The surface this nanobody covers is built around a strand and the loop that follows it, where two phenylalanines lie among several acidic side chains. A helical patch and a second loop complete the site. It belongs to an allene oxide cyclase barrel-like domain-containing protein from Actinomycetes.

Target sequence, possibly one domain of the full protein: MYDNLHEILTSFGADIDFENPKLGQSGWYKADLVVPDEGRVGTVDGGYRLVLHRESDGMPMVHLSETLSFPQGDVHVQAWAEFPNLSNGDWLYCPAVGISGELTGRQGFRQWRPVELGKLAEAKVILFTSPTS

Starting nanobody: QVQLQESGGGLVQPGGSLRLSCAASGSTDDILAMGWYRQVPGKERELVATIFVNDNTNFADSARGRFTISRGNAKNTVYLQMNNLKPEDTAVYYCWSPPWGDLLKLTWGQGTQVTVSS

Co-folded model of the target and the binder:
Amino acid sequence: MYDNLHEILTSFGADIDFENPKLGQSGWYKADLVVPDEGRVGTVDGGYRLVLHRESDGMPMVHLSETLSFPQGDVHVQAWAEFPNLSNGDWLYCPAVGISGELTGRQGFRQWRPVELGKLAEAKVILFTSPTS
Amino acid sequence: QVQLQESGGGLVQPGGSLRLSCAASGSTDDILAMGWYRQVPGKERELVATIFVNDNTNFADSARGRFTISRGNAKNTVYLQMNNLKPEDTAVYYCWSPPWGDLLKLTWGQGTQVTVSS
């Protein structure tokens, strides 16, 4: 699929108390997926919600949910993450599944990491072909 | 790396208004958000308002409708306009910003006192 995307944020917001993140607080974002020098190939519409503090260390844990839209179909993405990993420059690895069009039923992964605060991430979206049909 | 300096606090009567300012300096290219917390002695800090780099805003319930937050022309300055002030708004107001790379490690200003009394 795509292993060298730039993800360009087009809008975002959040209601997080950054000093004391609280259960149920959330954020949202929209982005364009761009192949460098070729143009936009898709979009991201995503969000996250703080769902628990991990018992071992109190880490605020979020649940991510995203829809990626391509001409070939839509991809659904869900993952659990530590809240700081949304912005610390490390790769976030997320399971992905095709939910429409040619992509229906394909499984794979979405990776991304922020590169420029509030503006740019690097991304990969790999869906495997379905076994024989 | 980022330094934050508040100003504009003072003494005001109930029903009055104040405008707080926060100026950021240093490595300001990394600022995702700026905003305000307040603290009454002996109590936990309370989030008041946030403004993001894209100018989206968020307010605590206690501030919604009475306070506004805005960014100056230079983008490195944020204002909190506080209207219809009440005695329970008396606190030290701190400007804050999360640093790039760890949104749980906030940068704080020194604070500015707001006192609402007759």

All structures and binding effects described here are computed, not measured. Each trial makes a substitution in the template, meaning the best design so far. Residues are numbered sequentially along each chain, with no antibody numbering scheme.

At the outset, the binder's three variable loops, CDR1 to CDR3, gather around the target's Phe12 and Phe18, with CDR3 also reaching the helical patch. The framework takes part too: its Tyr37 hydrogen-bonds to target Asp17 and to the backbone of Phe18 and Glu19.

The first trial is L32D, in CDR1, where Leu32 rests against the target's Phe12 and Leu117. Predicted binding worsens sharply, and the variant has no reliable placement on the target. A likely reason is that aspartate brings a charge between two oily side chains, giving up water without gaining a partner.

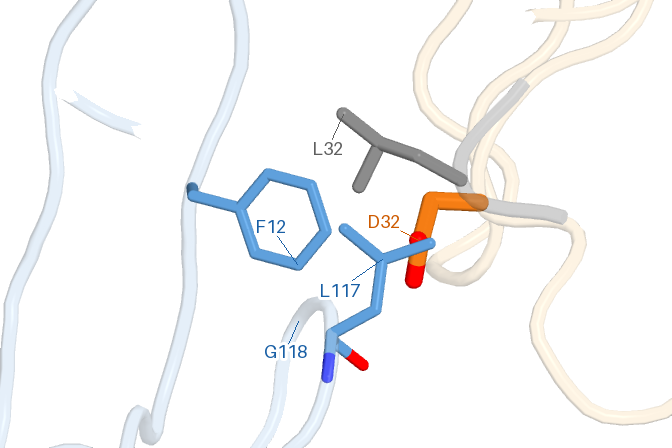
L32D laid onto the template's pose near target Phe12, Leu117 and Gly118, with the old side chain gray, the new one orange and target residues blue. In every panel, a dashed line is a polar contact in that particular model; the discussion ignores those that don't recur across predictions.

In CDR2, F52R replaces a ring that touches target Phe12, Ala14 and Phe18. When it is applied, contact with the target should weaken greatly. No convincing bound arrangement emerges, probably because a long, charged arginine is a poor match for this nonpolar cluster.

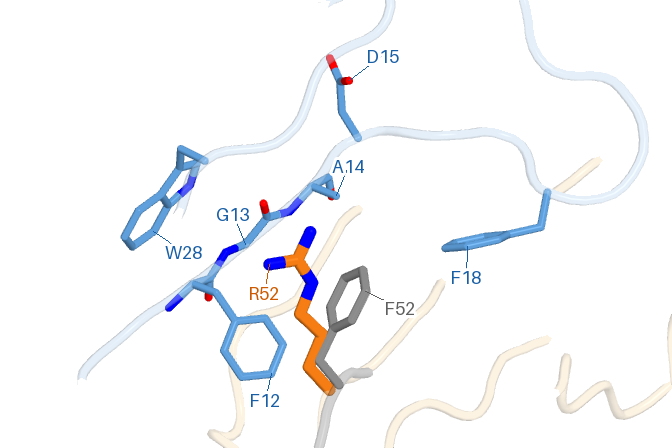
F52R laid onto the template's pose, with target Phe12, Ala14, Asp15, Phe18 and Trp28.

F52M gives the same position, between the target's two phenylalanines, a methionine. The expected effect on affinity is strongly detrimental, and the binding mode is again uncertain. Since methionine is hydrophobic too, the two trials together suggest that the site needs the flat, rigid shape of the ring.

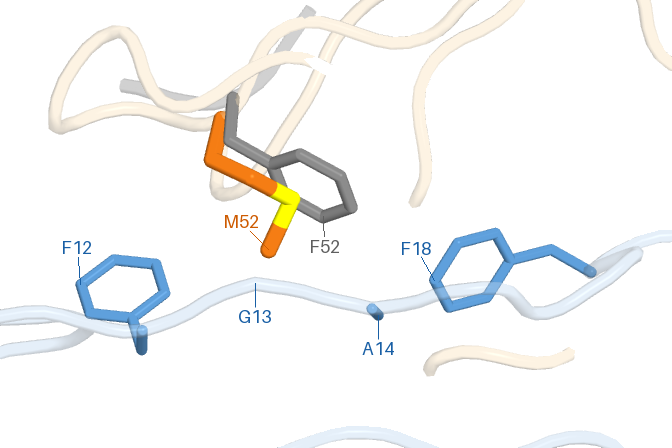
F52M beside target Phe12, Gly13, Ala14 and Phe18.

L106Y changes a CDR3 leucine that lies against target Phe18 and Glu19. Our model suggests that it severely hinders recognition of the target. There is no dependable pose to inspect, but tyrosine may be too large or too flat for the space leucine occupies.

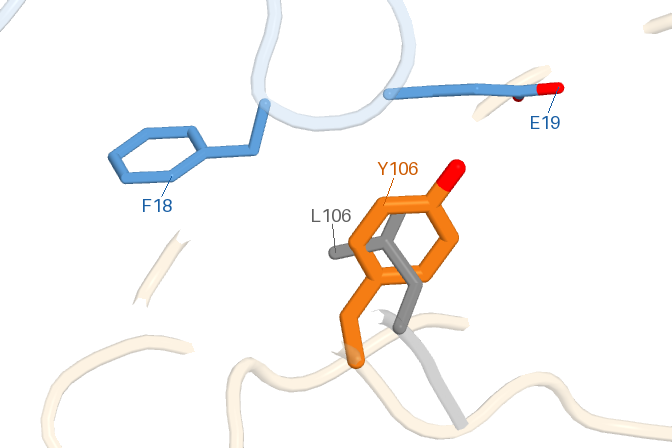
L106Y beside target Phe18 and Glu19.

G101A adds a methyl group to a CDR3 glycine that only grazes target Ser87 and Asn88. The predicted consequence is strengthened binding, and this variant becomes the template.

Ala101 itself just brushes target Asn88, but contacts shift elsewhere. Binder Trp100 gains a backbone hydrogen bond to target Ser87, binder Arg45 forms a salt bridge with target Glu19, and binder Leu32 trades target Leu117 for Phe18. The binder's Leu47 and Trp100 lose touch with target Asp17 and Pro114, respectively. Alanine allows fewer backbone shapes than glycine, so it may steady the loop in a useful conformation.

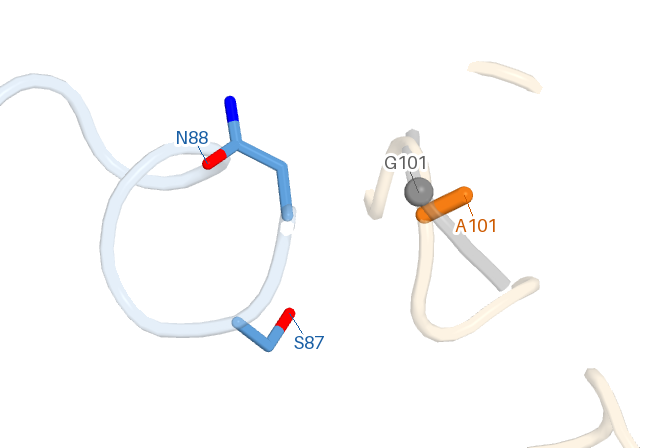
G101A near target Ser87 and Asn88.

Further along CDR3, L104G removes the side chain that sits against target Pro60, Phe83 and Pro84. Computed binding worsens greatly, and the nanobody can no longer be placed with confidence. Glycine presumably leaves this hydrophobic patch uncovered, and it may loosen the loop as well.

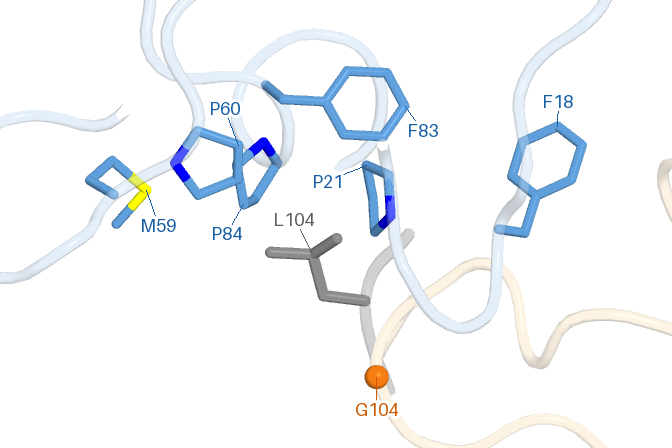
L104G with target Phe18, Pro21, Met59, Pro60, Phe83 and Pro84.

D30Y alters a CDR1 aspartate that makes only glancing contact with target Leu117. With tyrosine there, the hold on the target should weaken considerably. No trustworthy pose results, and the faint original contact does not explain so large an effect.

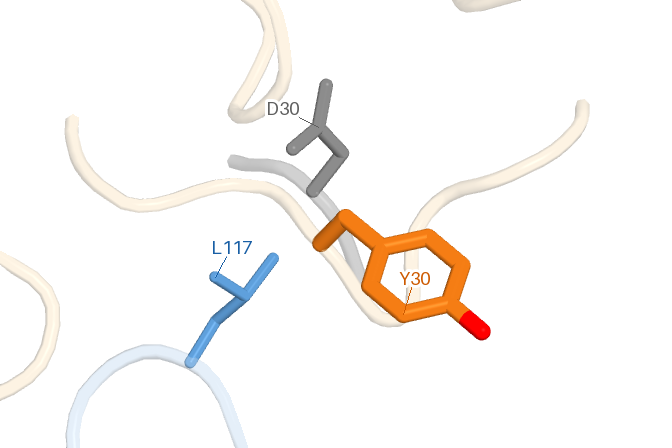
D30Y laid onto the template's pose near target Leu117.

L32F returns to binder Leu32, which in the current template touches target Phe12 and Phe18. The modelled effect on affinity is beneficial, and Phe32 joins Ala101 in the template. The new ring keeps both partners, while binder Val53 gains contact with target Phe12 and binder Phe52 loses contact with target Phe18. A broader nonpolar face probably fits the target's two rings better than leucine does.

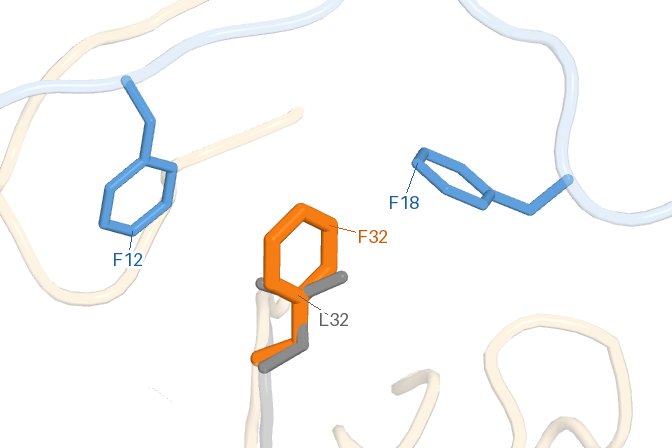
L32F with target Phe12 and Phe18.

L103W puts tryptophan in place of a CDR3 leucine that leans on target Phe83. Our model suggests that this hinders recognition, so Leu103 stays. The tryptophan finds no lasting contact with the target, and neighboring contacts rearrange: among other shifts, binder Phe32 moves from target Phe18 to Leu117, and binder Trp100 leaves target Phe12. The bulky side chain may be unable to settle where leucine does.

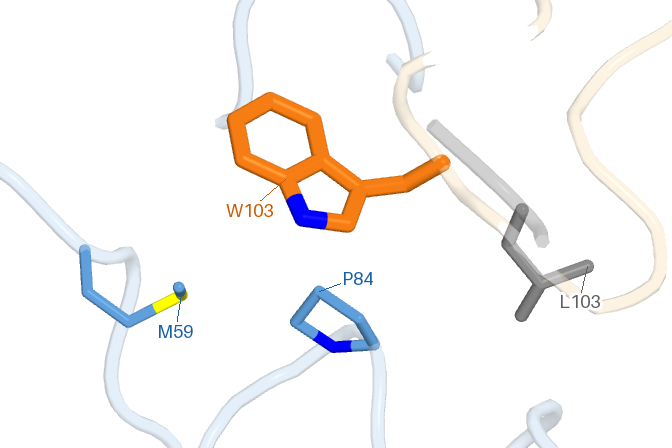
L103W near target Met59 and Pro84, with the template laid onto the variant's pose.

F32H exchanges the CDR1 ring touching target Phe12 and Phe18 for histidine. The predicted consequence is greatly weakened binding. His32 keeps only Phe18, and binder Val53 also loses target Phe12, although binder Phe52 regains target Phe18. Histidine is aromatic but smaller and more polar than phenylalanine. Taken with aspartate and leucine, it suggests that ample nonpolar surface is what matters at this position.

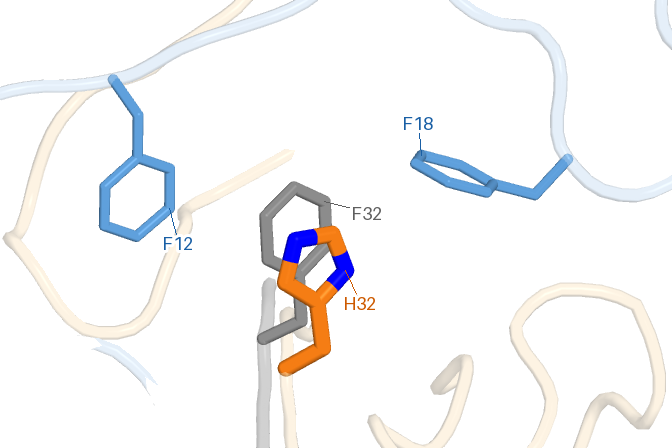
F32H with target Phe12 and Phe18.

L106R places a positive charge where binder Leu106 meets target Phe18 and Glu19. In the model, binding worsens by a wide margin. Arg106 does form a salt bridge with target Glu19, but it gives up Phe18, and binder Arg45 loses its own bridge to that glutamate. The design seems to exchange one ion pair for another while sacrificing hydrophobic packing.

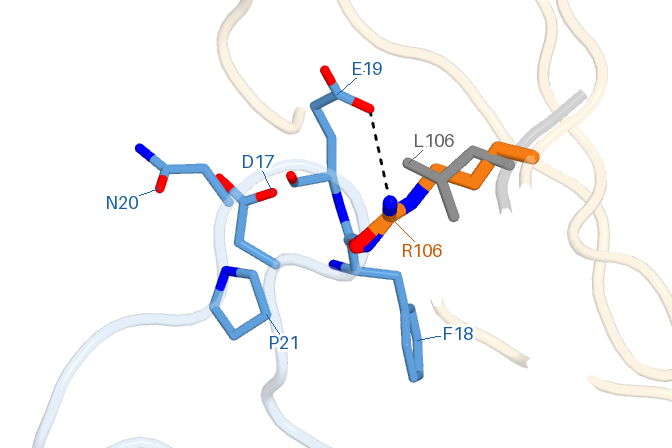
L106R along the target loop from Asp17 to Pro21.

L106F offers those same neighbors, target Phe18 and Glu19, a phenylalanine. When it is applied, binding should weaken markedly. The ring touches both residues just as leucine does, so the contacts alone do not explain the loss. Given the tyrosine result, an aromatic ring may simply be an awkward shape here.

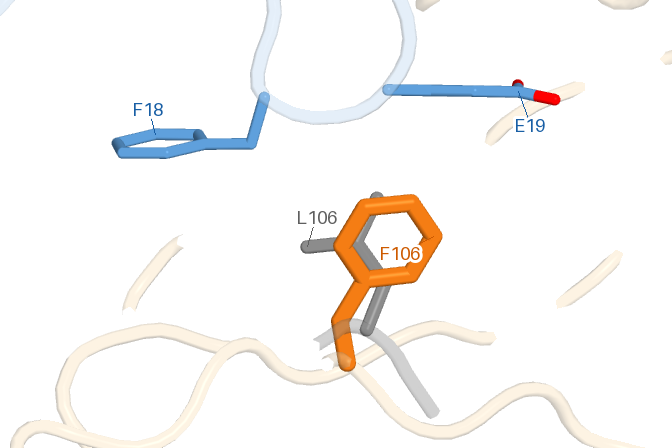
L106F next to target Phe18 and Glu19.

L104V shortens the CDR3 leucine that spans target Pro60, Phe83 and Pro84. The expected effect on affinity is heavily detrimental. Valine reaches only Pro84, and elsewhere binder Arg45 loses its salt bridge to target Glu19. As with glycine, the likely problem is reach: covering this patch seems to take leucine's length.

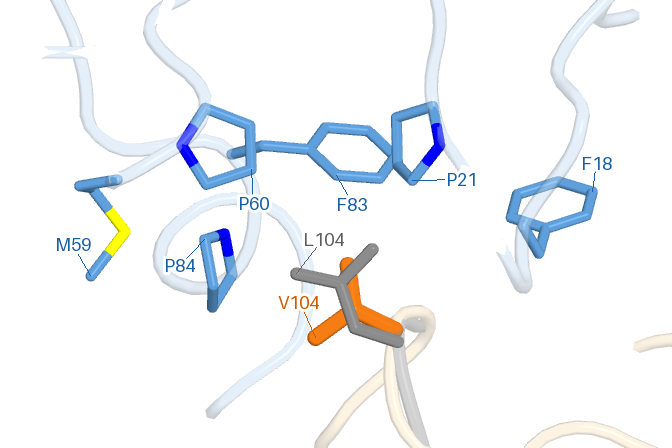
L104V among target Phe18, Pro21, Met59, Pro60, Phe83 and Pro84.

P98N replaces a CDR3 proline that lies against target Phe18. Our model suggests that it enhances recognition of the target, and Asn98 is carried into the template. The asparagine hardly meets Phe18, but binder Phe52 recovers its contact with that ring, and binder Leu47 returns to target Asp17. Releasing proline's backbone constraint may let the surrounding residues seat themselves better.

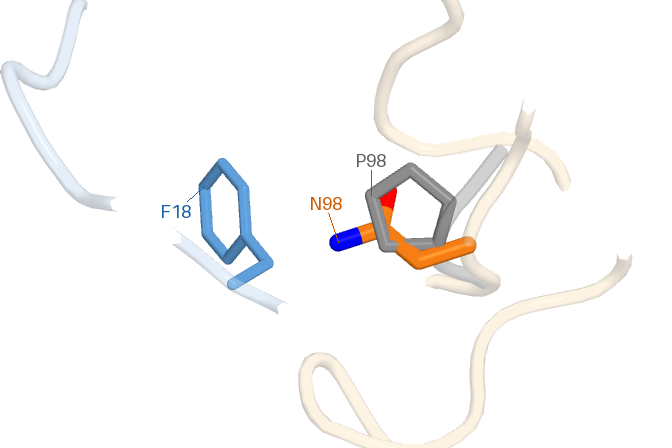
P98N near target Phe18.

W100F trims a CDR3 tryptophan that now touches target Leu9, Phe12, Ser87, Leu117 and Gly118, with a backbone hydrogen bond to Ser87. The computed consequence is weakened binding, so Trp100 is kept. Phenylalanine preserves the hydrogen bond and the contacts with Leu117 and Gly118, but loses the other packing. Tryptophan's double ring is probably what lets one residue bridge these separate parts of the target.

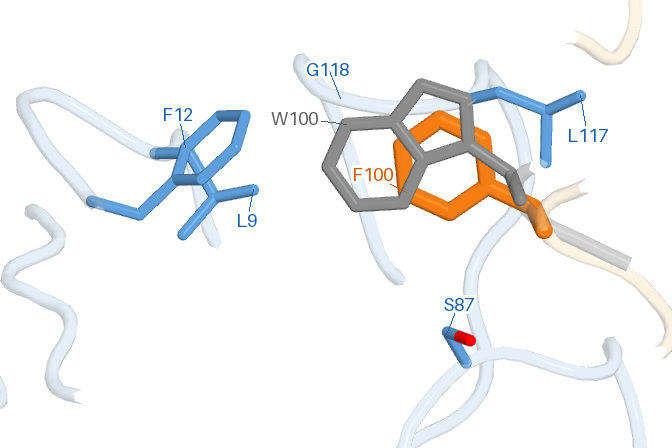
W100F with target Leu9, Phe12, Ser87, Leu117 and Gly118.

L106I moves the branch point of the binder side chain lying against target Phe18 and Glu19. Predicted binding holds at about the same level, and the template retains leucine. Isoleucine keeps both contacts. Set beside tyrosine, arginine and phenylalanine, it points to a preference for a medium-sized aliphatic side chain, with some freedom in the branching.

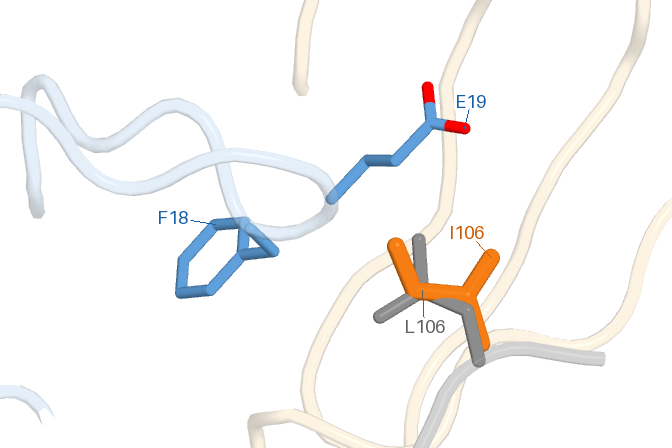
L106I beside target Phe18 and Glu19.

N54S changes a CDR2 asparagine that rests on target Phe12 and hydrogen-bonds to its backbone. When it is applied, contact with the target should strengthen, and the template takes on Ser54. Serine preserves both interactions, while nearby binder Asn56 gains a hydrogen bond to target Ser11 and contacts with Phe12 and Trp28. The smaller side chain may let CDR2 draw closer to the target strand.

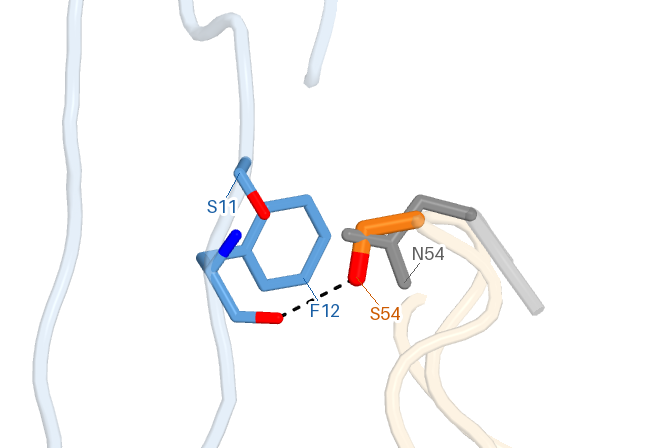
N54S next to target Ser11 and Phe12.

The best design overall is L32F+N54S+P98N+G101A. It is predicted to bind far better than the starting nanobody, and its interface is modelled with confidence.

Final sequence: QVQLQESGGGLVQPGGSLRLSCAASGSTDDIFAMGWYRQVPGKERELVATIFVSDNTNFADSARGRFTISRGNAKNTVYLQMNNLKPEDTAVYYCWSNPWADLLKLTWGQGTQVTVSS

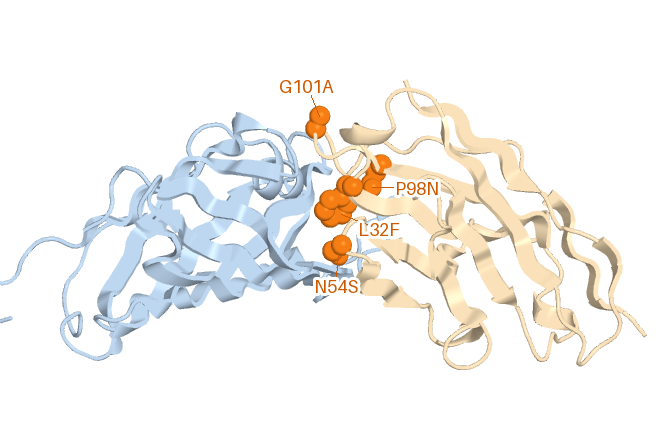
The whole final complex, with the target pale blue, the binder pale orange and the side chains that differ from the start as orange spheres.

Above all, the predictions favor a binder that surrounds the target's Phe12 and Phe18 with well-fitted nonpolar side chains. That means phenylalanine at binder positions 32 and 52, tryptophan at 100, and leucine or isoleucine at 106. Toward the helical patch around target Phe83, they favor leucine at both 103 and 104.

Around this core, they prefer a small hydrogen-bonding serine at binder position 54, with asparagine at 98 and alanine at 101, both of which probably act through the shape of CDR3. The best design also pairs binder Tyr37 with target Asp17 and binder Arg45 with target Glu19, although no trial tests those framework positions directly.

The predictions argue against charged or polar side chains at binder position 32, flexible replacements for the ring at 52, and aromatic rings or arginine at 106. They also disfavor shrinking 100 or 104, or placing tyrosine at 30 or tryptophan at 103. On this surface, a hydrophobic side chain appears to help only when its size and shape suit the spot.